Side-chain swaps in a minibinder against GreA

The binder covers a largely helical surface of the bacterial transcription elongation factor GreA, where a patch of alanines and larger nonpolar residues is bordered by charged side chains and a loop. All structures and effects on binding described here are predicted by computation, and none is measured experimentally.

Target sequence: MEKVPMTAAGHAALESELKRRTSEERPRIIELIAEARGHGDLSENAEYHAAKEAHSLNEGRIMELEDKLSRAEIIDVAKLSGSTTIKFGATVTLVDEDTDEEMKYQIVGDVEADVKQGKISISSPIARALIGKSKSDTVEVATPGGARSYEILSVKYS

Starting binder, 63 residues: MSYEELREFYKKRMRKIAELFGGLTEEEFEKGFSKAFNAMIKAGDPAELALAFYAFLKAKRKQ

Predicted starting complex, target first:
């Protein structure tokens, strides 16, 4: 059984989502199904099916969360404070050597990756290139537009 | 999956449900679907699309 690496914060977020979905959304959706079924004619069939769709989607996510949480390998990023080498959980500031654009990413598990929040998956090409590197190192990453070169400006944990 | 591919995927699912409602114009469906899809994107949660679409259909039936 493959373990699913995640930060302690990511694990807590998944647990919180599971609790919300089981304790709040599931009962809410069951009420909507009962309400739609209670009117009992063909003209209300659409509402019933919309509520059943919501149920299916919520239950599917619950199953996914339960599976991921059952296989969780939790990395406590706070315990890595002071480390200078890029590992899982590191927050890295980079500069693109061609454009001088600065960017900041945290390397996290697949389940918590969100590029809009600056969280990149440990399995991504850029994260794989960064692992094991330190401040001032340069990494090269293959992209659809060609190789991109980045300099590591800082590494920190938490 | 691109934004447009994702939107089309869910639009097809909601259209099948809307066909059961009867009497929705394409304009009404598109407006209700767009609102529900935006709710999904904002919440990051596909179940919110279905819930918002439920609310749209319920409100439409009262008109």

Each trial alters the incumbent, the best design so far, and is compared with it. Swaps always refer to binder residues.

Trial 1 makes Pro46→Ala/Glu48→Arg in helix 3. The proline rests on target Leu57, while the glutamate pairs with target Arg28 near the like-charged Glu25. Predicted affinity decreases sharply, and no reliable binding pose emerges. Lost proline rigidity or repulsion between the arginines could be responsible.

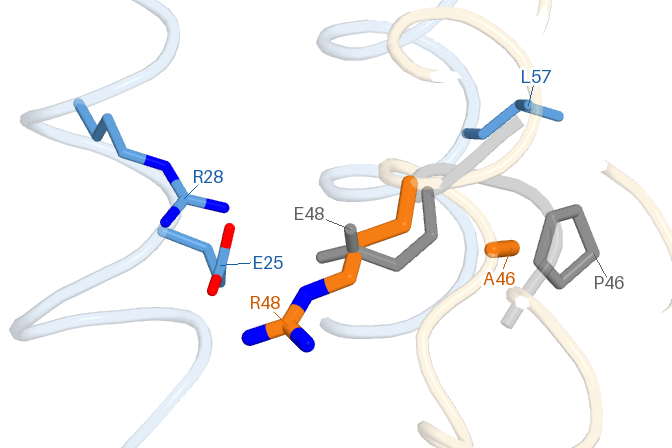
Pro46→Ala/Glu48→Arg near target Glu25, Arg28 and Leu57, with old side chains gray, new ones orange and target residues blue. Each close-up shows one of several predicted models, with close polar atoms joined by dashes; a bond that most other predictions lack is treated as absent in the text.

Trial 2 combines Ile17→Phe/Asp45→Val. The helix 1 isoleucine lies against target Ala46, His49 and Ala50, and the loop aspartate forms a salt bridge with target Arg21. The variant ranks far worse and cannot be placed confidently. Phenylalanine may crowd the target helix, and valine cannot replace the charge pair.

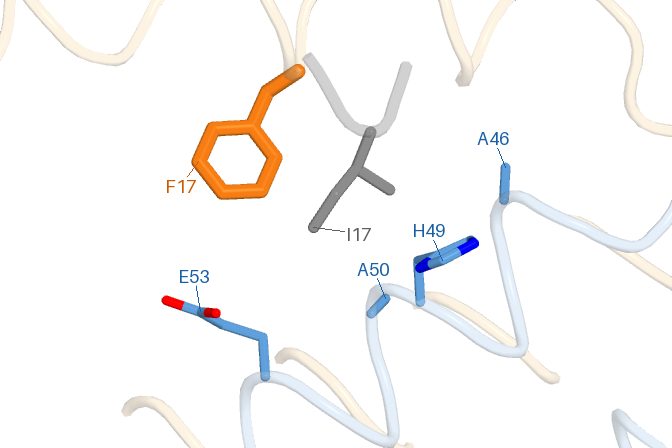
Ile17→Phe laid onto the earlier pose, beside target Ala46, His49, Ala50 and Glu53.

In trial 3, Glu48→Asp/Ala50→Phe shortens the partner of target Arg28 and enlarges a helix 3 alanine touching target Glu53 and Ala54. Predicted affinity decreases. The binder adopts a different pose, with its aspartate at target Arg37 and its phenylalanine against target Arg26, Ile30, His55 and Glu59. The ring probably does not fit the original site.

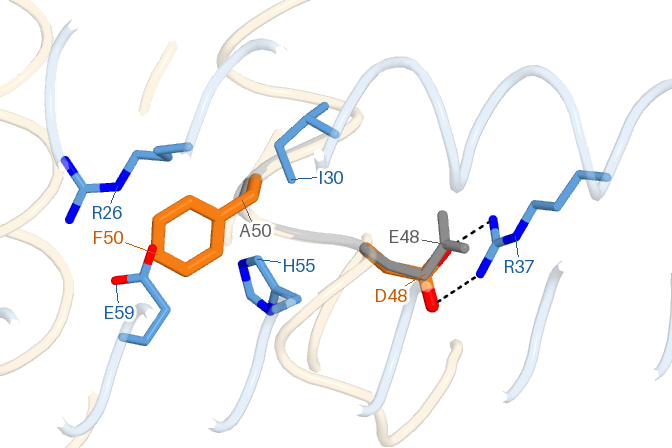
Glu48→Asp/Ala50→Phe with target Arg26, Ile30, Arg37, His55 and Glu59, the old binder laid onto the new pose.

Trial 4 introduces Leu20→Ile/Arg61→Glu. The helix 1 leucine contacts target Ala46 and His49, and the helix 3 arginine pairs with target Glu47. The combination is predicted to be severely damaging, leaving no dependable pose. Charge reversal likely turns attraction into repulsion, although isoleucine's different branching may contribute.

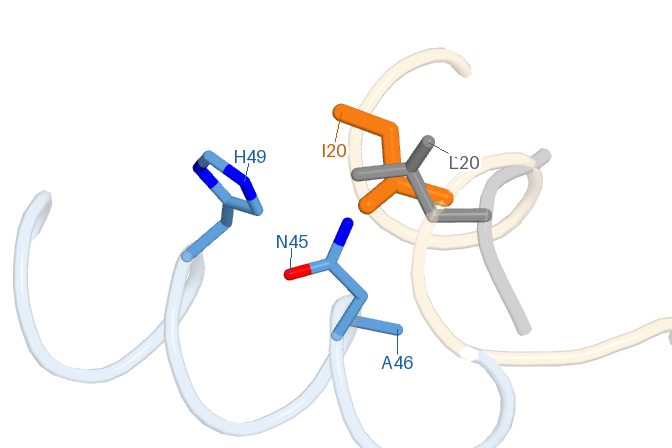
Leu20→Ile laid onto the earlier pose, near target Asn45, Ala46 and His49.

Trial 5 tests Ile17→Leu/Tyr54→Phe. The isoleucine touches target Ala46, His49 and Ala50; the helix 3 tyrosine lies across target Leu32, Glu47, Ala50 and Ala51 and hydrogen-bonds to Glu35. Predicted affinity decreases greatly, and the binder's placement becomes uncertain. Both swaps are conservative, which suggests that the tyrosine hydroxyl, the isoleucine's exact shape or both matter.

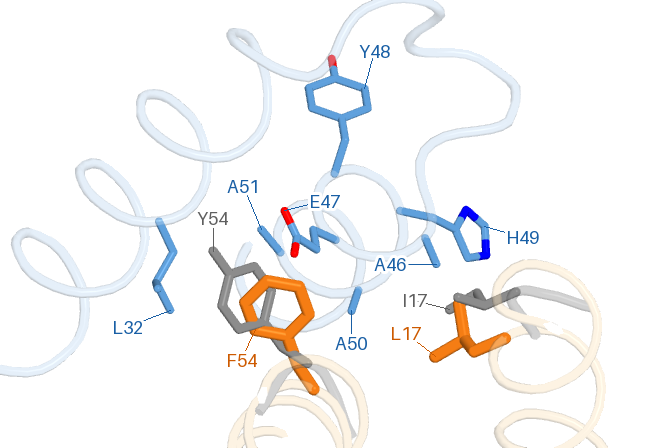
Ile17→Leu/Tyr54→Phe with target Leu32 and the stretch from Ala46 to Ala51.

Trial 6 makes Leu20→His/Gly22→Pro where helix 1 runs into a loop. The leucine touches target Ala46 and His49, while the glycine has no lasting contact. Predicted affinity increases, and this variant replaces the starting design as the incumbent. Histidine keeps the leucine's contacts, touches target Ser43 and hydrogen-bonds to its backbone, while its own backbone bonds to that of target Asn45 and Ala46. Proline rests on target Glu44.

Elsewhere, binder Ile17 reaches target Glu53, and binder Arg61 lies against target Glu47 and bonds to the backbone of target Glu44. A polar ring and a stiffer turn plausibly seat the binder more closely against the target loop, though their contributions cannot be separated.

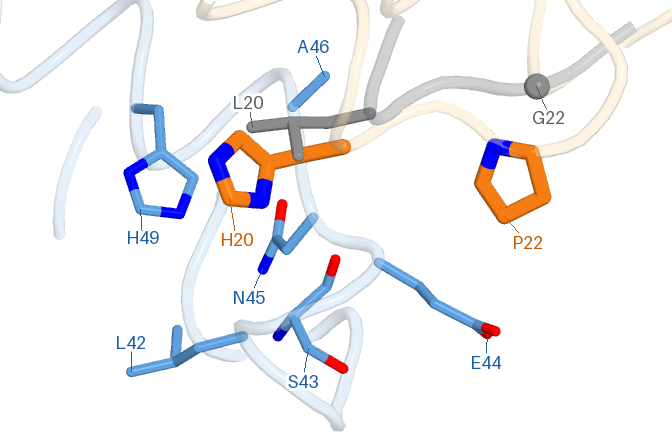
Leu20→His/Gly22→Pro beside target Leu42 through Ala46 and His49.

Trial 7 applies Arg13→Lys/Arg61→Met. Binder Arg13, in helix 1, pairs with target Glu53, while binder Arg61 engages target Glu47 and the Glu44 backbone. The design ranks far worse, with no convincing pose. Methionine cannot form a salt bridge, and lysine may reproduce arginine's reach and hydrogen bonding poorly.

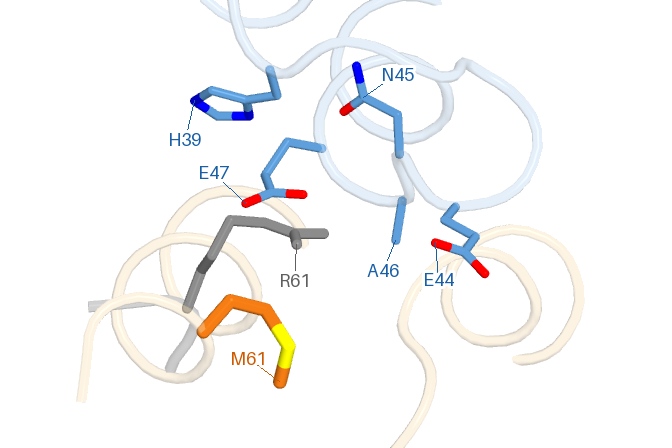
Arg61→Met laid onto the earlier pose, near target His39 and Glu44 through Glu47.

In trial 8, His20→Tyr/Pro22→Asn replaces the histidine bonded to target Ser43 and the proline touching target Glu44. The pair is predicted to be tolerated, ranking about level, and the incumbent stays. Tyrosine still covers target Ser43, Ala46 and His49 and keeps the backbone bond to Asn45. The hydrogen bonds to target Ser43, Ala46 and Glu44 disappear, as does the proline's contact. Ring packing may therefore count for more than those particular bonds.

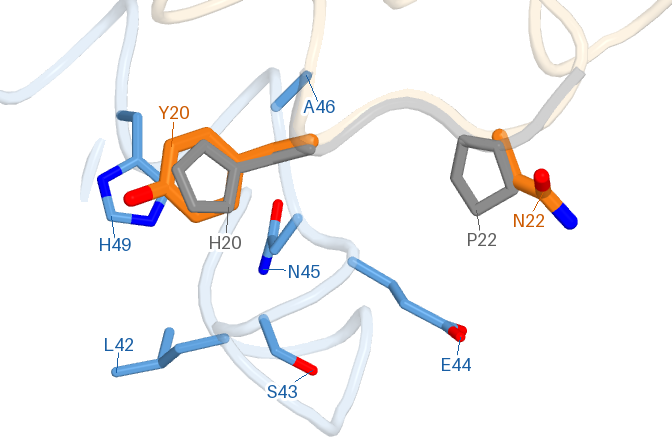
His20→Tyr/Pro22→Asn beside target Leu42 through Ala46 and His49.

Trial 9 makes Phe21→Tyr/Pro22→Gly at loop residues touching target Ala46 and Glu44, respectively. Predicted affinity decreases steeply, and no trustworthy complex results. The added hydroxyl may suit a nonpolar contact poorly, while glycine may loosen the loop. Since the starting design docks with that glycine, it is unlikely to be the whole explanation.

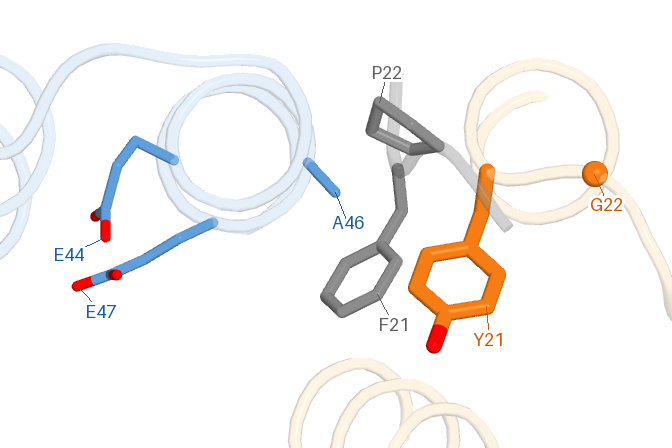
Phe21→Tyr/Pro22→Gly near target Glu44, Ala46 and Glu47.

Trial 10 changes helix 3 with Leu51→Met/Lys58→Phe. The leucine meets target Ala54, and the lysine pairs with target Glu35. These swaps are predicted to be highly damaging, and the pose is unresolved. Phenylalanine offers the glutamate no countercharge, and flexible methionine may pack less firmly than leucine.

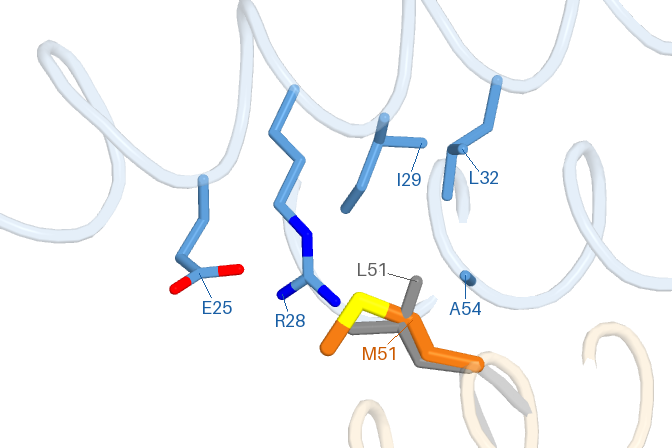
Leu51→Met laid onto the earlier pose, near target Glu25, Arg28, Ile29, Leu32 and Ala54.

Trial 11 introduces Ile17→Glu/Tyr54→Met. The isoleucine spans target Ala46, His49, Ala50 and Glu53; the tyrosine covers the adjoining patch and bonds to target Glu35 and the Leu32 backbone. The variant ranks far worse and lacks a credible pose. It probably suffers from placing an acid on a nonpolar patch near target Glu53, from losing the tyrosine's ring and hydroxyl, or both.

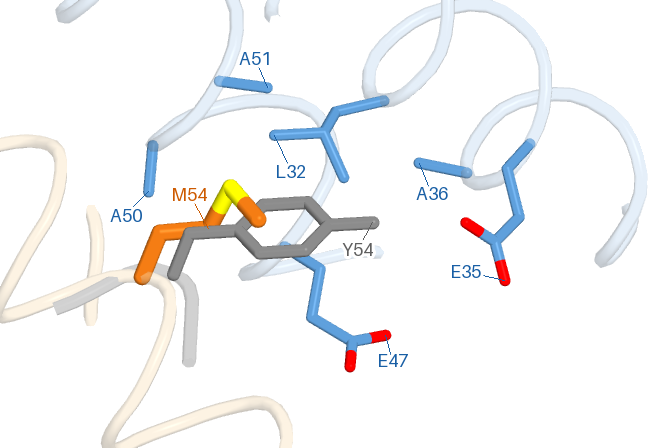
Tyr54→Met among target Leu32, Glu35, Ala36, Glu47, Ala50 and Ala51.

Trial 12 combines Gly44→Glu/Ala47→Val. The loop glycine has no persistent partner, and the helix 3 alanine only grazes target Arg21, Ala54, Leu57 and Asn58. The pair is predicted to be advantageous, and both swaps enter the incumbent. Glutamate forms a salt bridge with target Lys116, and valine settles against target Leu57 and Asn58. The gain may come from the new charge pair, from filling a small gap, or from both.

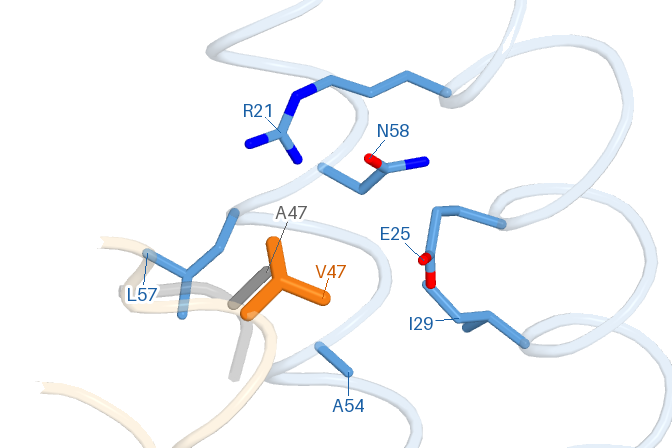
Ala47→Val among target Arg21, Glu25, Ile29, Ala54, Leu57 and Asn58.

Trial 13 tests Glu48→Gly/Leu57→Ile in helix 3. The glutamate sits near target Glu25, and the leucine contacts target Ala46 and Glu47. Predicted affinity decreases. Neither new residue holds a contact, and packing rearranges: binder Leu51 gains target Leu32, for example, while binder Ile17 loses target Ala46. Lost packing or a helix weakened by glycine may outweigh any relief of repulsion.

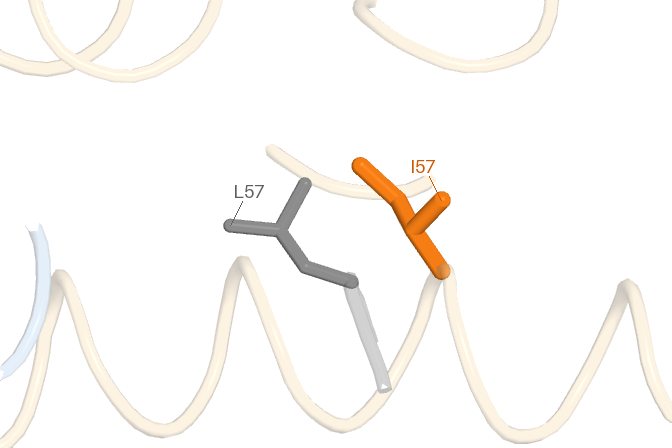
Leu57→Ile with the old binder laid onto the new pose and no target residue close enough to draw.

In trial 14, Asp45→Trp/Ala50→Gln replaces the partner of target Arg21 and the alanine facing target Glu53 and Ala54. A large decrease in predicted affinity follows, with no reliable pose. Loss of the salt bridge and crowding between the helices are both plausible causes, consistent with trials 2 and 3.

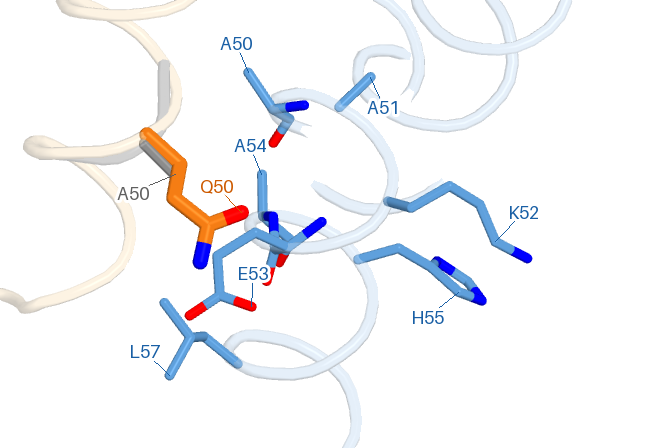
Ala50→Gln laid onto the earlier pose, beside target Ala50 through His55 and Leu57.

Trial 15 makes His20→Ile/Tyr54→Trp. The histidine bonds to the target loop, and the tyrosine to target Leu32 and Glu35. The design ranks worse. Isoleucine touches target Glu44, Ala46 and His49, and tryptophan keeps the tyrosine's packing partners, but neither makes hydrogen bonds to the target. Binder Pro22 and Arg61 also release target Glu44. Nonpolar bulk apparently does not make up for the lost interactions.

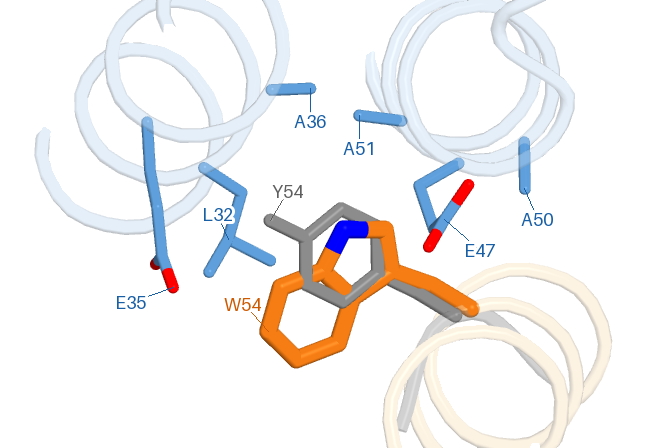
Tyr54→Trp among target Leu32, Glu35, Ala36, Glu47, Ala50 and Ala51.

Trial 16 applies His20→Leu/Phe21→Glu. Both old residues touch target Ala46, and the histidine also engages target Ser43, Asn45 and His49. The change is predicted to be strongly damaging. The pose shifts, with leucine meeting target His55 and making a backbone hydrogen bond to Arg37, and glutamate pairing with target Lys52. Binder Pro22 and Arg61 again lose target Glu44. Because leucine fits the starting pose, the new charge is the likelier cause of the shift.

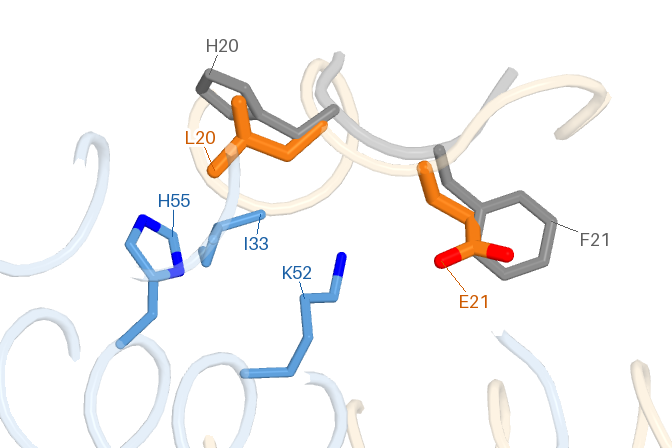
His20→Leu/Phe21→Glu with target Ile33, Lys52 and His55, the old binder laid onto the new pose.

Trial 17 introduces Val47→Tyr/Tyr54→Ala. The valine touches target Leu57 and Asn58, while the tyrosine covers target Leu32, Glu47, Ala50 and Ala51 and bonds to Glu35. Predicted affinity decreases. The new tyrosine bonds to target Glu25 and lies against Ile29, Ala54 and Asn58, but the alanine reaches only target Ala50, and binder His20 loses its backbone-to-backbone bonds. The added contacts seem insufficient to offset these losses.

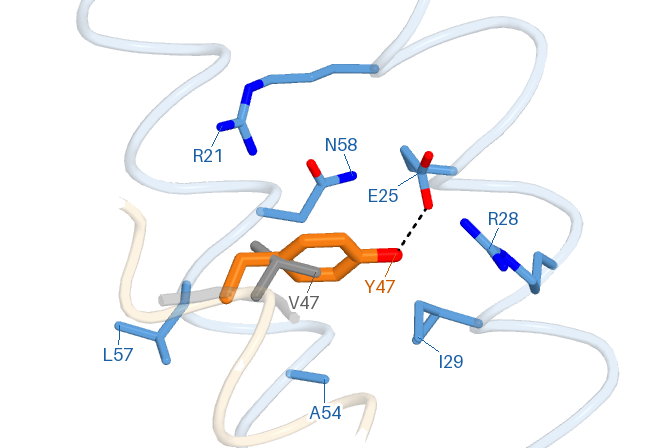
Val47→Tyr among target Arg21, Glu25, Arg28, Ile29, Ala54, Leu57 and Asn58.

The best design overall is the incumbent from trial 12, which carries Leu20→His/Gly22→Pro/Gly44→Glu/Ala47→Val. It ranks far better than the start, and its interface is predicted with confidence.

Final binder: MSYEELREFYKKRMRKIAEHFPGLTEEEFEKGFSKAFNAMIKAEDPVELALAFYAFLKAKRKQ

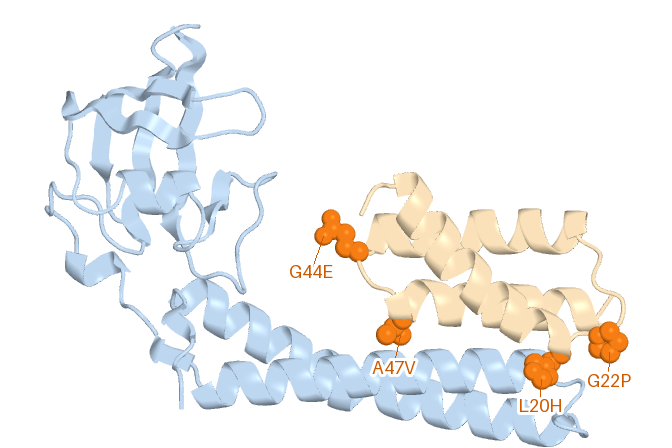
The final complex, with the target pale blue, the binder pale orange and side chains that differ from the start as orange spheres.

Because all swaps come in pairs, preferences at single positions are inferences. The predictions favor nonpolar binder residues Ile17, Phe21, Pro46, Leu51 and Leu57 along the target's alanine-rich helix, with a small alanine at binder position 50. They also favor binder Tyr54, whose ring covers this patch and whose hydroxyl can bond to target Glu35. At the edges, they favor a ring at binder position 20 against the target loop, as in His20 with Pro22 or Tyr20 with Asn22, and the modest bulk of binder Val47.

Around this core, the predictions favor complementary charges: binder Arg13, Lys58 and Arg61 opposite target Glu53, Glu35 and Glu47, and binder Glu44 and Asp45 opposite target Lys116 and Arg21. They disfavor removing or reversing these charges, placing acids at binder positions 17 or 21, enlarging binder Ala50 and replacing binder Tyr54. The designs that fare best keep the central contacts and extend the interface at its margins.